Changes to a minibinder against a DUF2442 domain-containing protein

The target is a DUF2442 domain-containing protein from Hyphomicrobiales, possibly a single domain of it.

Target sequence: MGAGSSPRVRGELGKTPLARDPDEDRAVAVTPPVSAVAPWRLVAVEAVGETDLKVRFVDGLEGLVHMRDLIWSAKPGVFGALRDPAVFGRVYLERGAVTWPGEIDLAPNAMHDEIARNGYWTLR

Starting binder: SIYEELLEILLENYGIPPTEDAKFFAKSFKADYQLKGIELSREEKVRKLREFGEKYGMSYLFQ

All structures and binding changes described here are computed predictions, not observations.

1. The change p.Ser28Phe, in binder helix 2, is expected to reduce affinity relative to the starting binder, which remains the reference (the best design so far). Ser28 rests against target Trp40 and Pro108. Phenylalanine touches both and also reaches Asn109, but its ring may be too bulky for the space.

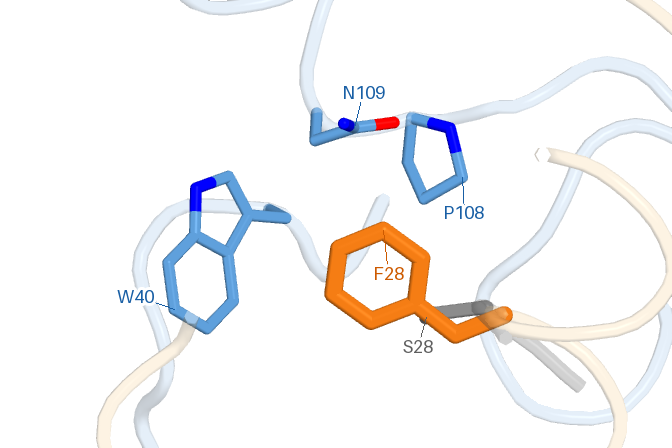
The change p.Ser28Phe beside target Trp40, Pro108 and Asn109, with the old side chain gray, the new one orange and target residues blue. Each close-up shows one of several predicted models, with close polar atoms joined by dashes; the text goes by what most predictions agree on, which may be fewer bonds.

2. Together, p.Tyr3Phe and p.Pro17Glu give a better predicted binder, which becomes the reference. In helix 1, Phe3 keeps the tyrosine's packing against target Arg95 but gives up its hydrogen bond. Loop position 17 has no lasting target contact before or after. The contacts do not explain the gain, and neither change can be credited alone.

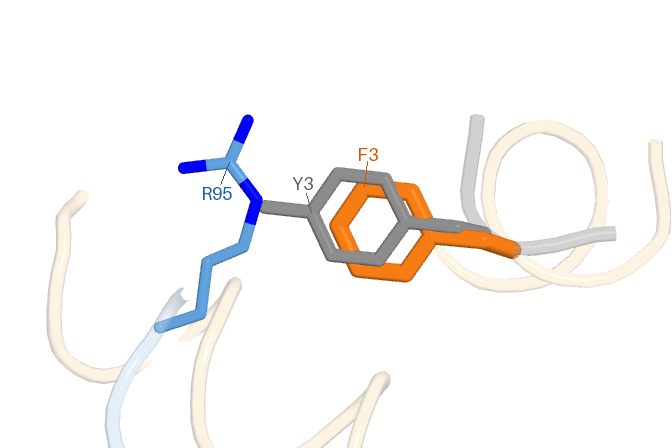
The change p.Tyr3Phe next to target Arg95.

3. With p.Lys30Ser and p.Phe52Leu, the modelled interface deteriorates sharply, and the binder cannot be placed reliably. In the reference, Lys30 in helix 2 forms a salt bridge with target Asp105 and a hydrogen bond to the Glu103 backbone, while Phe52 in helix 3 lies against target Asn109. Serine lacks lysine's reach and charge, and leucine lacks the flat ring; either loss could matter.

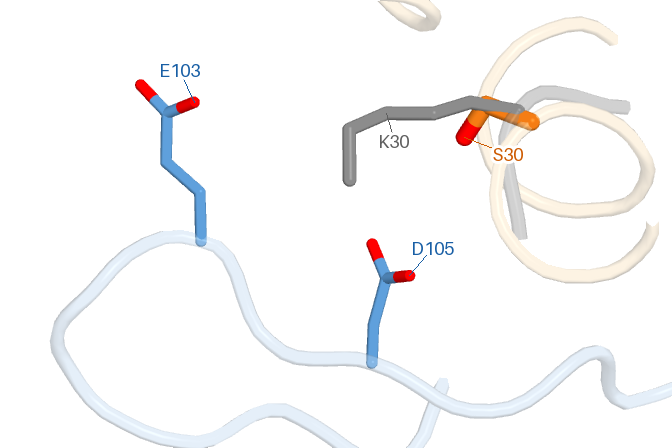
The change p.Lys30Ser with target Glu103 and Asp105.

4. On its own, p.Phe52Ile is expected to reduce affinity greatly. The contact with target Asn109 disappears, and Ile52 finds no steady replacement. Hydrophobicity alone thus seems insufficient here; the length and shape of phenylalanine probably count.

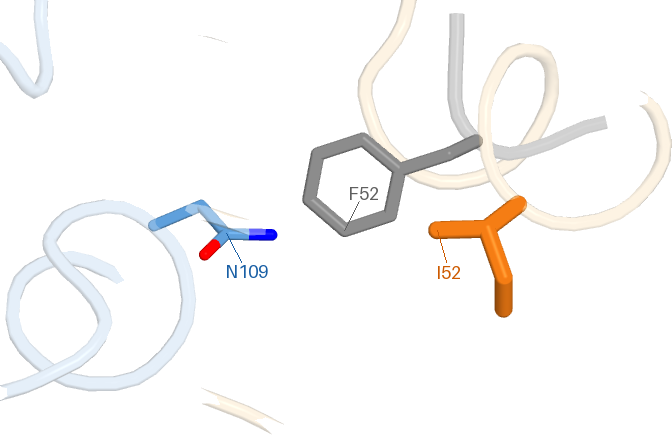
The change p.Phe52Ile near target Asn109.

5. The design carrying p.Phe24Leu is a poorer predicted binder. From helix 2, Phe24 spans target Ala38, Trp40, Arg41, Gly96 and Pro108, whereas leucine retains only Trp40 and Arg41. A new hydrogen bond from the binder's Tyr56 backbone to Trp40 apparently does not offset the reduced coverage.

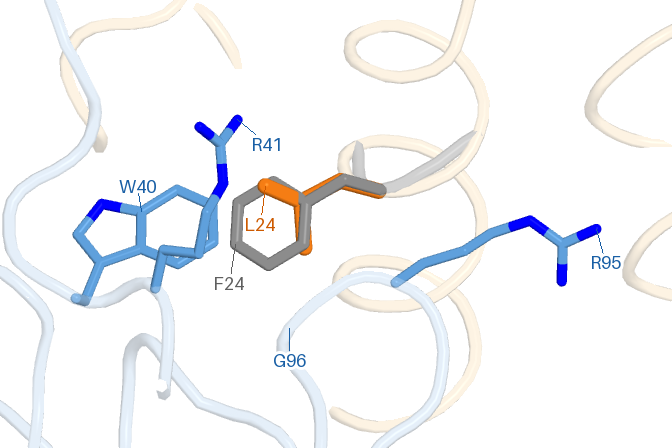
The change p.Phe24Leu with target Trp40, Arg41, Arg95 and Gly96, the old binder superposed on the new pose.

6. The modelled interface deteriorates with p.Gln34Leu, in helix 2. Both side chains touch target Val78, but only glutamine hydrogen-bonds to the backbone of Asp105. Leucine has no polar group to offer that backbone, which probably accounts for the loss.

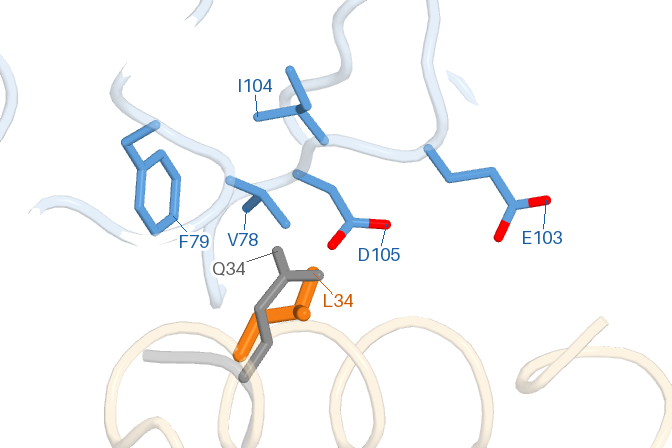
The change p.Gln34Leu among target Val78, Phe79, Glu103, Ile104 and Asp105.

7. Introducing p.Ala31Gln yields a much poorer predicted binder, with no dependable bound arrangement. The methyl group of Ala31, in helix 2, nestles against target Asp105, Leu106 and Ala107. A long polar side chain probably cannot fit there without pushing the helix away.

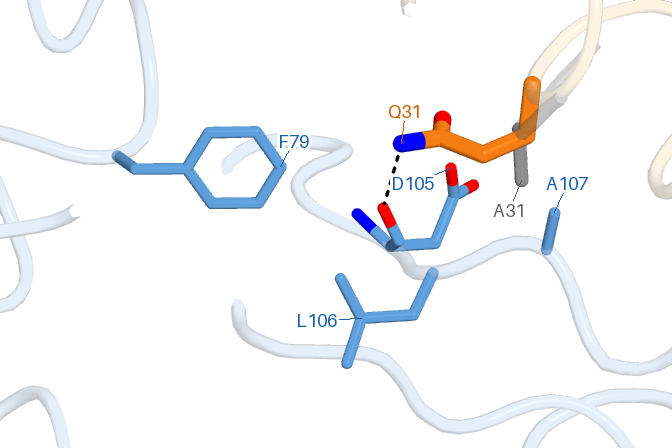
The change p.Ala31Gln facing target Phe79, Asp105, Leu106 and Ala107.

8. The pair p.Lys23Arg and p.Lys27Tyr, both in helix 2, is expected to reduce affinity severely, and the binding position becomes uncertain. Lys23 lies against the like-charged target Arg95, a mismatch that arginine would preserve. Lys27 forms salt bridges with target Glu94 and Asp105, hydrogen-bonds to Thr99 and lies along Arg95 and Ala97. Neutral tyrosine cannot supply those salt bridges, a plausible cause, although the changes are not tested separately.

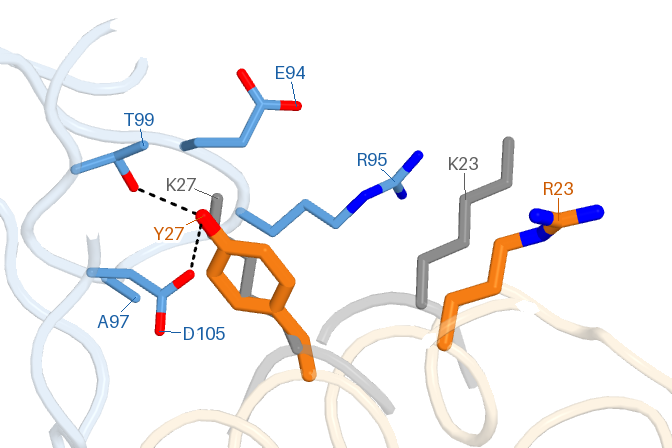
The changes p.Lys27Tyr and p.Lys23Arg with target Glu94, Arg95, Ala97, Thr99 and Asp105.

9. The modelled interface improves with p.Lys23Glu and p.Glu39Val, and this design becomes the reference. Glu23 still lies against target Arg95, now forming a salt bridge where like charges met. Loop position 39 stays clear of the target. Elsewhere, binder Glu20 gains a salt bridge with target Arg41, and binder Leu35 loses contact with target Leu123. Better charge matching is a likely explanation, but a contribution from Val39 cannot be excluded.

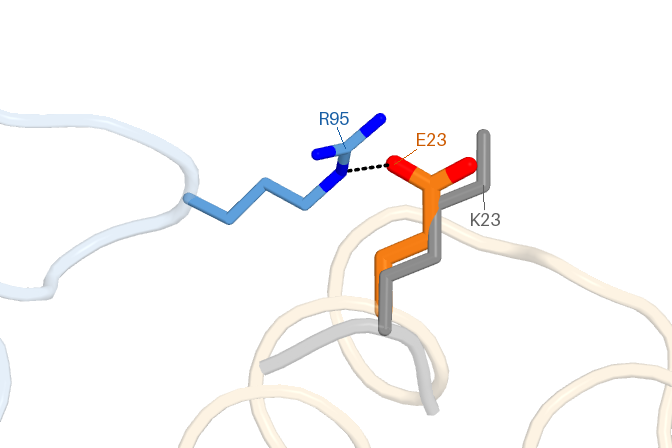
The change p.Lys23Glu beside target Arg95.

10. Combining p.Ser28Ile with p.Tyr60Arg produces a far poorer predicted binder. Ile28 still meets target Trp40 and Pro108, and position 60, in helix 4, has no steady contact in either form. The binder loses the Asp21 salt bridge to target Arg41, and the packing of Phe24 on Pro108 and Phe52 on Asn109, while its Leu35 gains target Leu106 and Leu123. The branched isoleucine may shift the binder, though Arg60 could share responsibility.

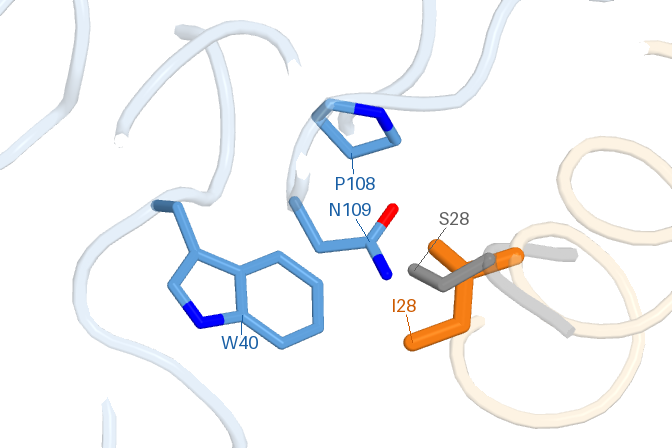
The change p.Ser28Ile with target Trp40, Pro108 and Asn109.

11. The change p.Met58Leu, in helix 4, is expected to reduce affinity. Both residues lie against target Trp40, but binder Ser28 loses its contact with that ring, while binder Leu35 picks up target Leu123. Flexible, unbranched methionine may allow a closer fit around the tryptophan.

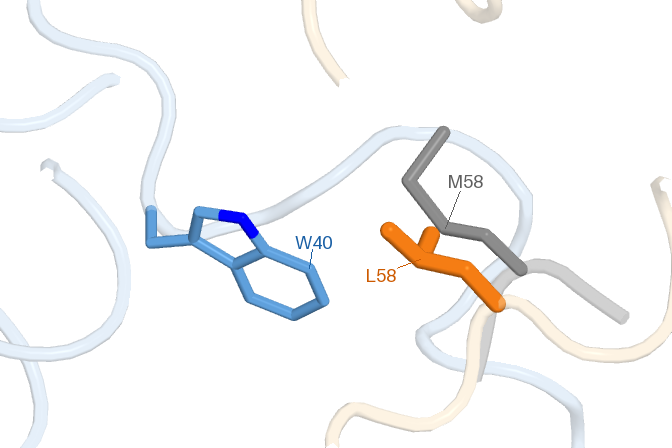
The change p.Met58Leu against target Trp40.

12. A poorer predicted binder results from p.Tyr60Asp. Neither residue touches the target consistently, so the contacts offer no explanation. An indirect effect on helix 4, which carries binder Met58, is possible.

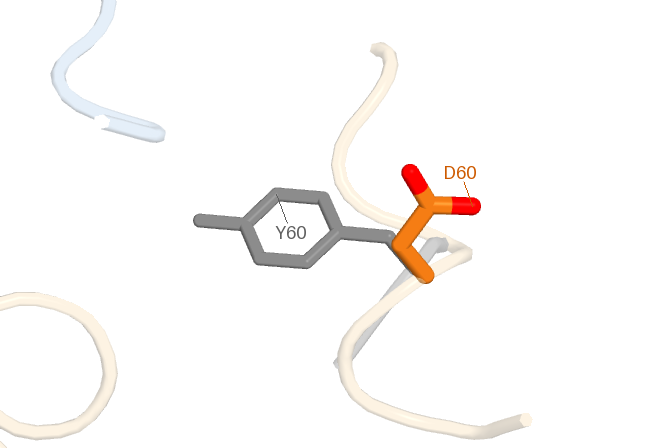
The change p.Tyr60Asp, with the old binder superposed on the new pose and no target residue near enough to show.

13. The change p.Ser28Ala is expected to enhance affinity and is carried into the new reference. Alanine keeps the contacts with target Trp40 and Pro108, and the binder's Tyr56 backbone gains a hydrogen bond to Trp40. Given the outcomes with phenylalanine and isoleucine, the site appears to suit a small nonpolar group. Alanine also generally stabilizes helices better than serine.

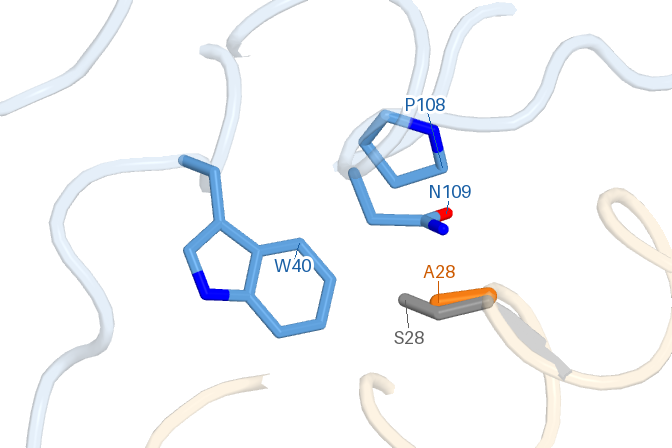
The change p.Ser28Ala near target Trp40, Pro108 and Asn109.

14. With p.Phe3Leu and p.Phe52Ile together, the modelled interface deteriorates markedly. Leu3 maintains contact with target Arg95, but Ile52 gives up the phenylalanine's packing on Trp40 and Asn109. Hydrogen bonds from binder Asp32 and Tyr56 to Asn109 also vanish, as does the Tyr56 backbone bond to Trp40. Design 4 suggests that Ile52 could suffice for this loss, leaving the effect of Leu3 unresolved.

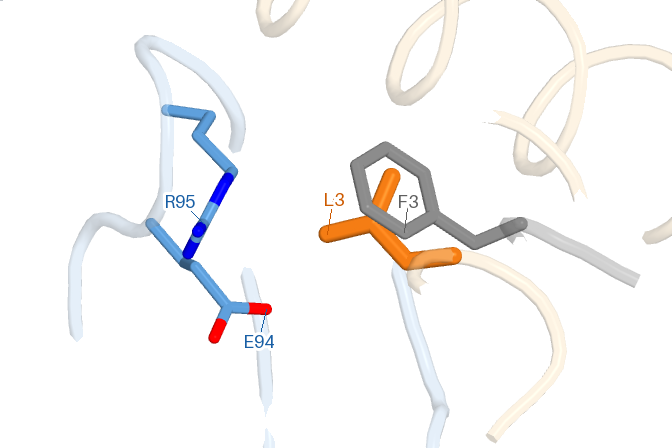
The change p.Phe3Leu with target Glu94 and Arg95.

15. The design with p.Phe3Glu is a poorer predicted binder. Glutamate trades ring packing on target Arg95 for a salt bridge with it, but also brings negative charge close to target Asp105. Repulsion and lost packing probably outweigh the new pairing.

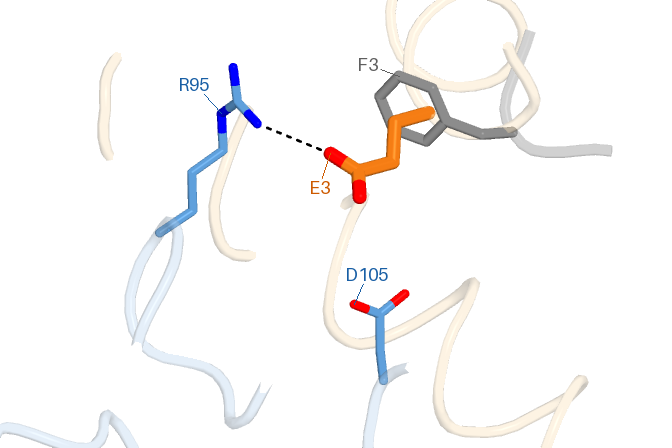
The change p.Phe3Glu with target Arg95 and Asp105.

16. Jointly, p.Asp21Ala and p.Gln34Val are expected to reduce affinity substantially, and no trustworthy placement emerges. Asp21, in helix 2, has no steady target contact in the current reference. Gln34 touches target Val78 and hydrogen-bonds to the backbones of Glu103 and Asp105. Valine cannot make those bonds and is poorly suited to helices, but Ala21 may also contribute.

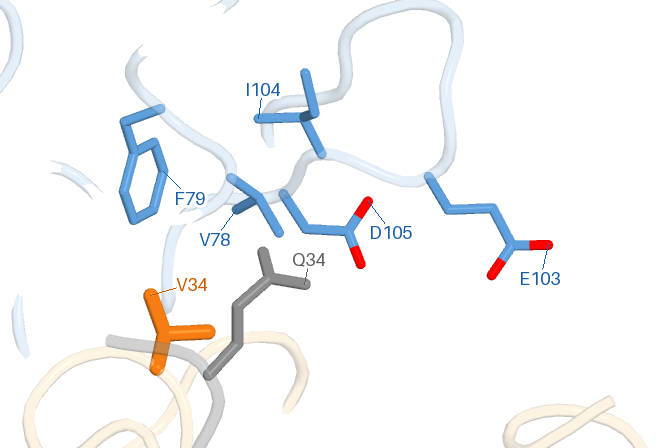
The change p.Gln34Val, superposed on the earlier design's pose, with target Val78, Phe79, Glu103, Ile104 and Asp105.

17. The combination of p.Gln34Met and p.Phe52Tyr gives a much poorer predicted binder. Met34 keeps target Val78 but loses the hydrogen bonds to the Glu103 and Asp105 backbones. Tyr52 hydrogen-bonds to target Asn109 instead of packing against it and Trp40. The binder's Tyr56 backbone bond to Trp40 is lost, while its Leu35 gains target Phe79. Either change could be responsible.

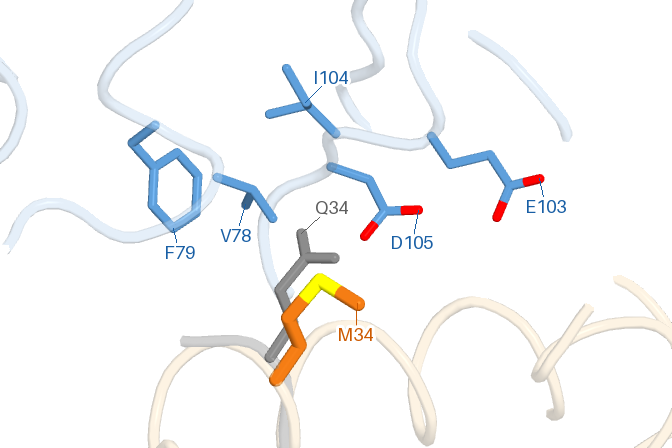
The change p.Gln34Met beside target Val78, Phe79, Glu103, Ile104 and Asp105.

Design 13 is the best overall, carrying p.Tyr3Phe, p.Pro17Glu, p.Lys23Glu, p.Ser28Ala and p.Glu39Val. It is a far better predicted binder than the starting sequence, and its interface is modelled with confidence.

Final binder: SIFEELLEILLENYGIEPTEDAEFFAKAFKADYQLKGIVLSREEKVRKLREFGEKYGMSYLFQ

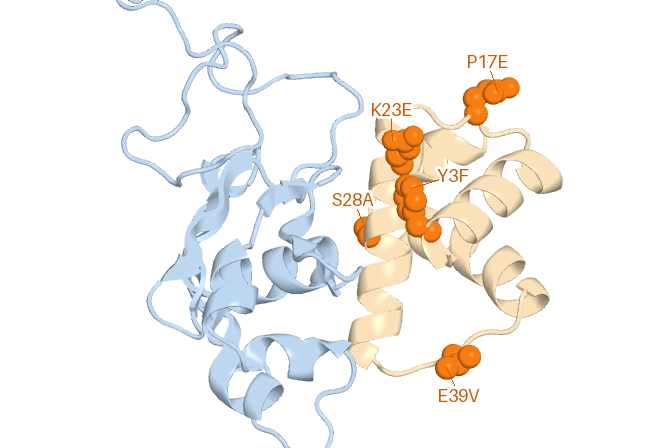
The whole final complex, with the target pale blue, the binder pale orange and side chains that differ from the start as orange spheres.

The predictions favor a binder whose helix 2 presents small residues where it comes closest to the target: Ala28 against Trp40 and Pro108, and Ala31 against Asp105 through Ala107. Around target Trp40, they favor binder Phe24, Phe52 and Met58. Binder Tyr56 and Asp32, which hydrogen-bond to target Asn109, and Leu35, which touches target Trp121, complete the surface but remain untested.

Charge is best matched locally. The preferred design sets Lys27 and Lys30 against the target's acidic Glu94 and Asp105 patch, and Glu20 and Glu23 against target Arg41 and Arg95, although none of these is varied alone. Position 34 favors glutamine, whose amide can bond to the target backbone, and position 3 favors phenylalanine over glutamate against Arg95.

The predictions argue against bulk at binder positions 28 and 31, aliphatic replacements for Phe24 or Phe52, nonpolar residues at 34, leucine at 58, and negative charge near target Asp105. Tyr60 is also best retained, despite having no steady contact with the target.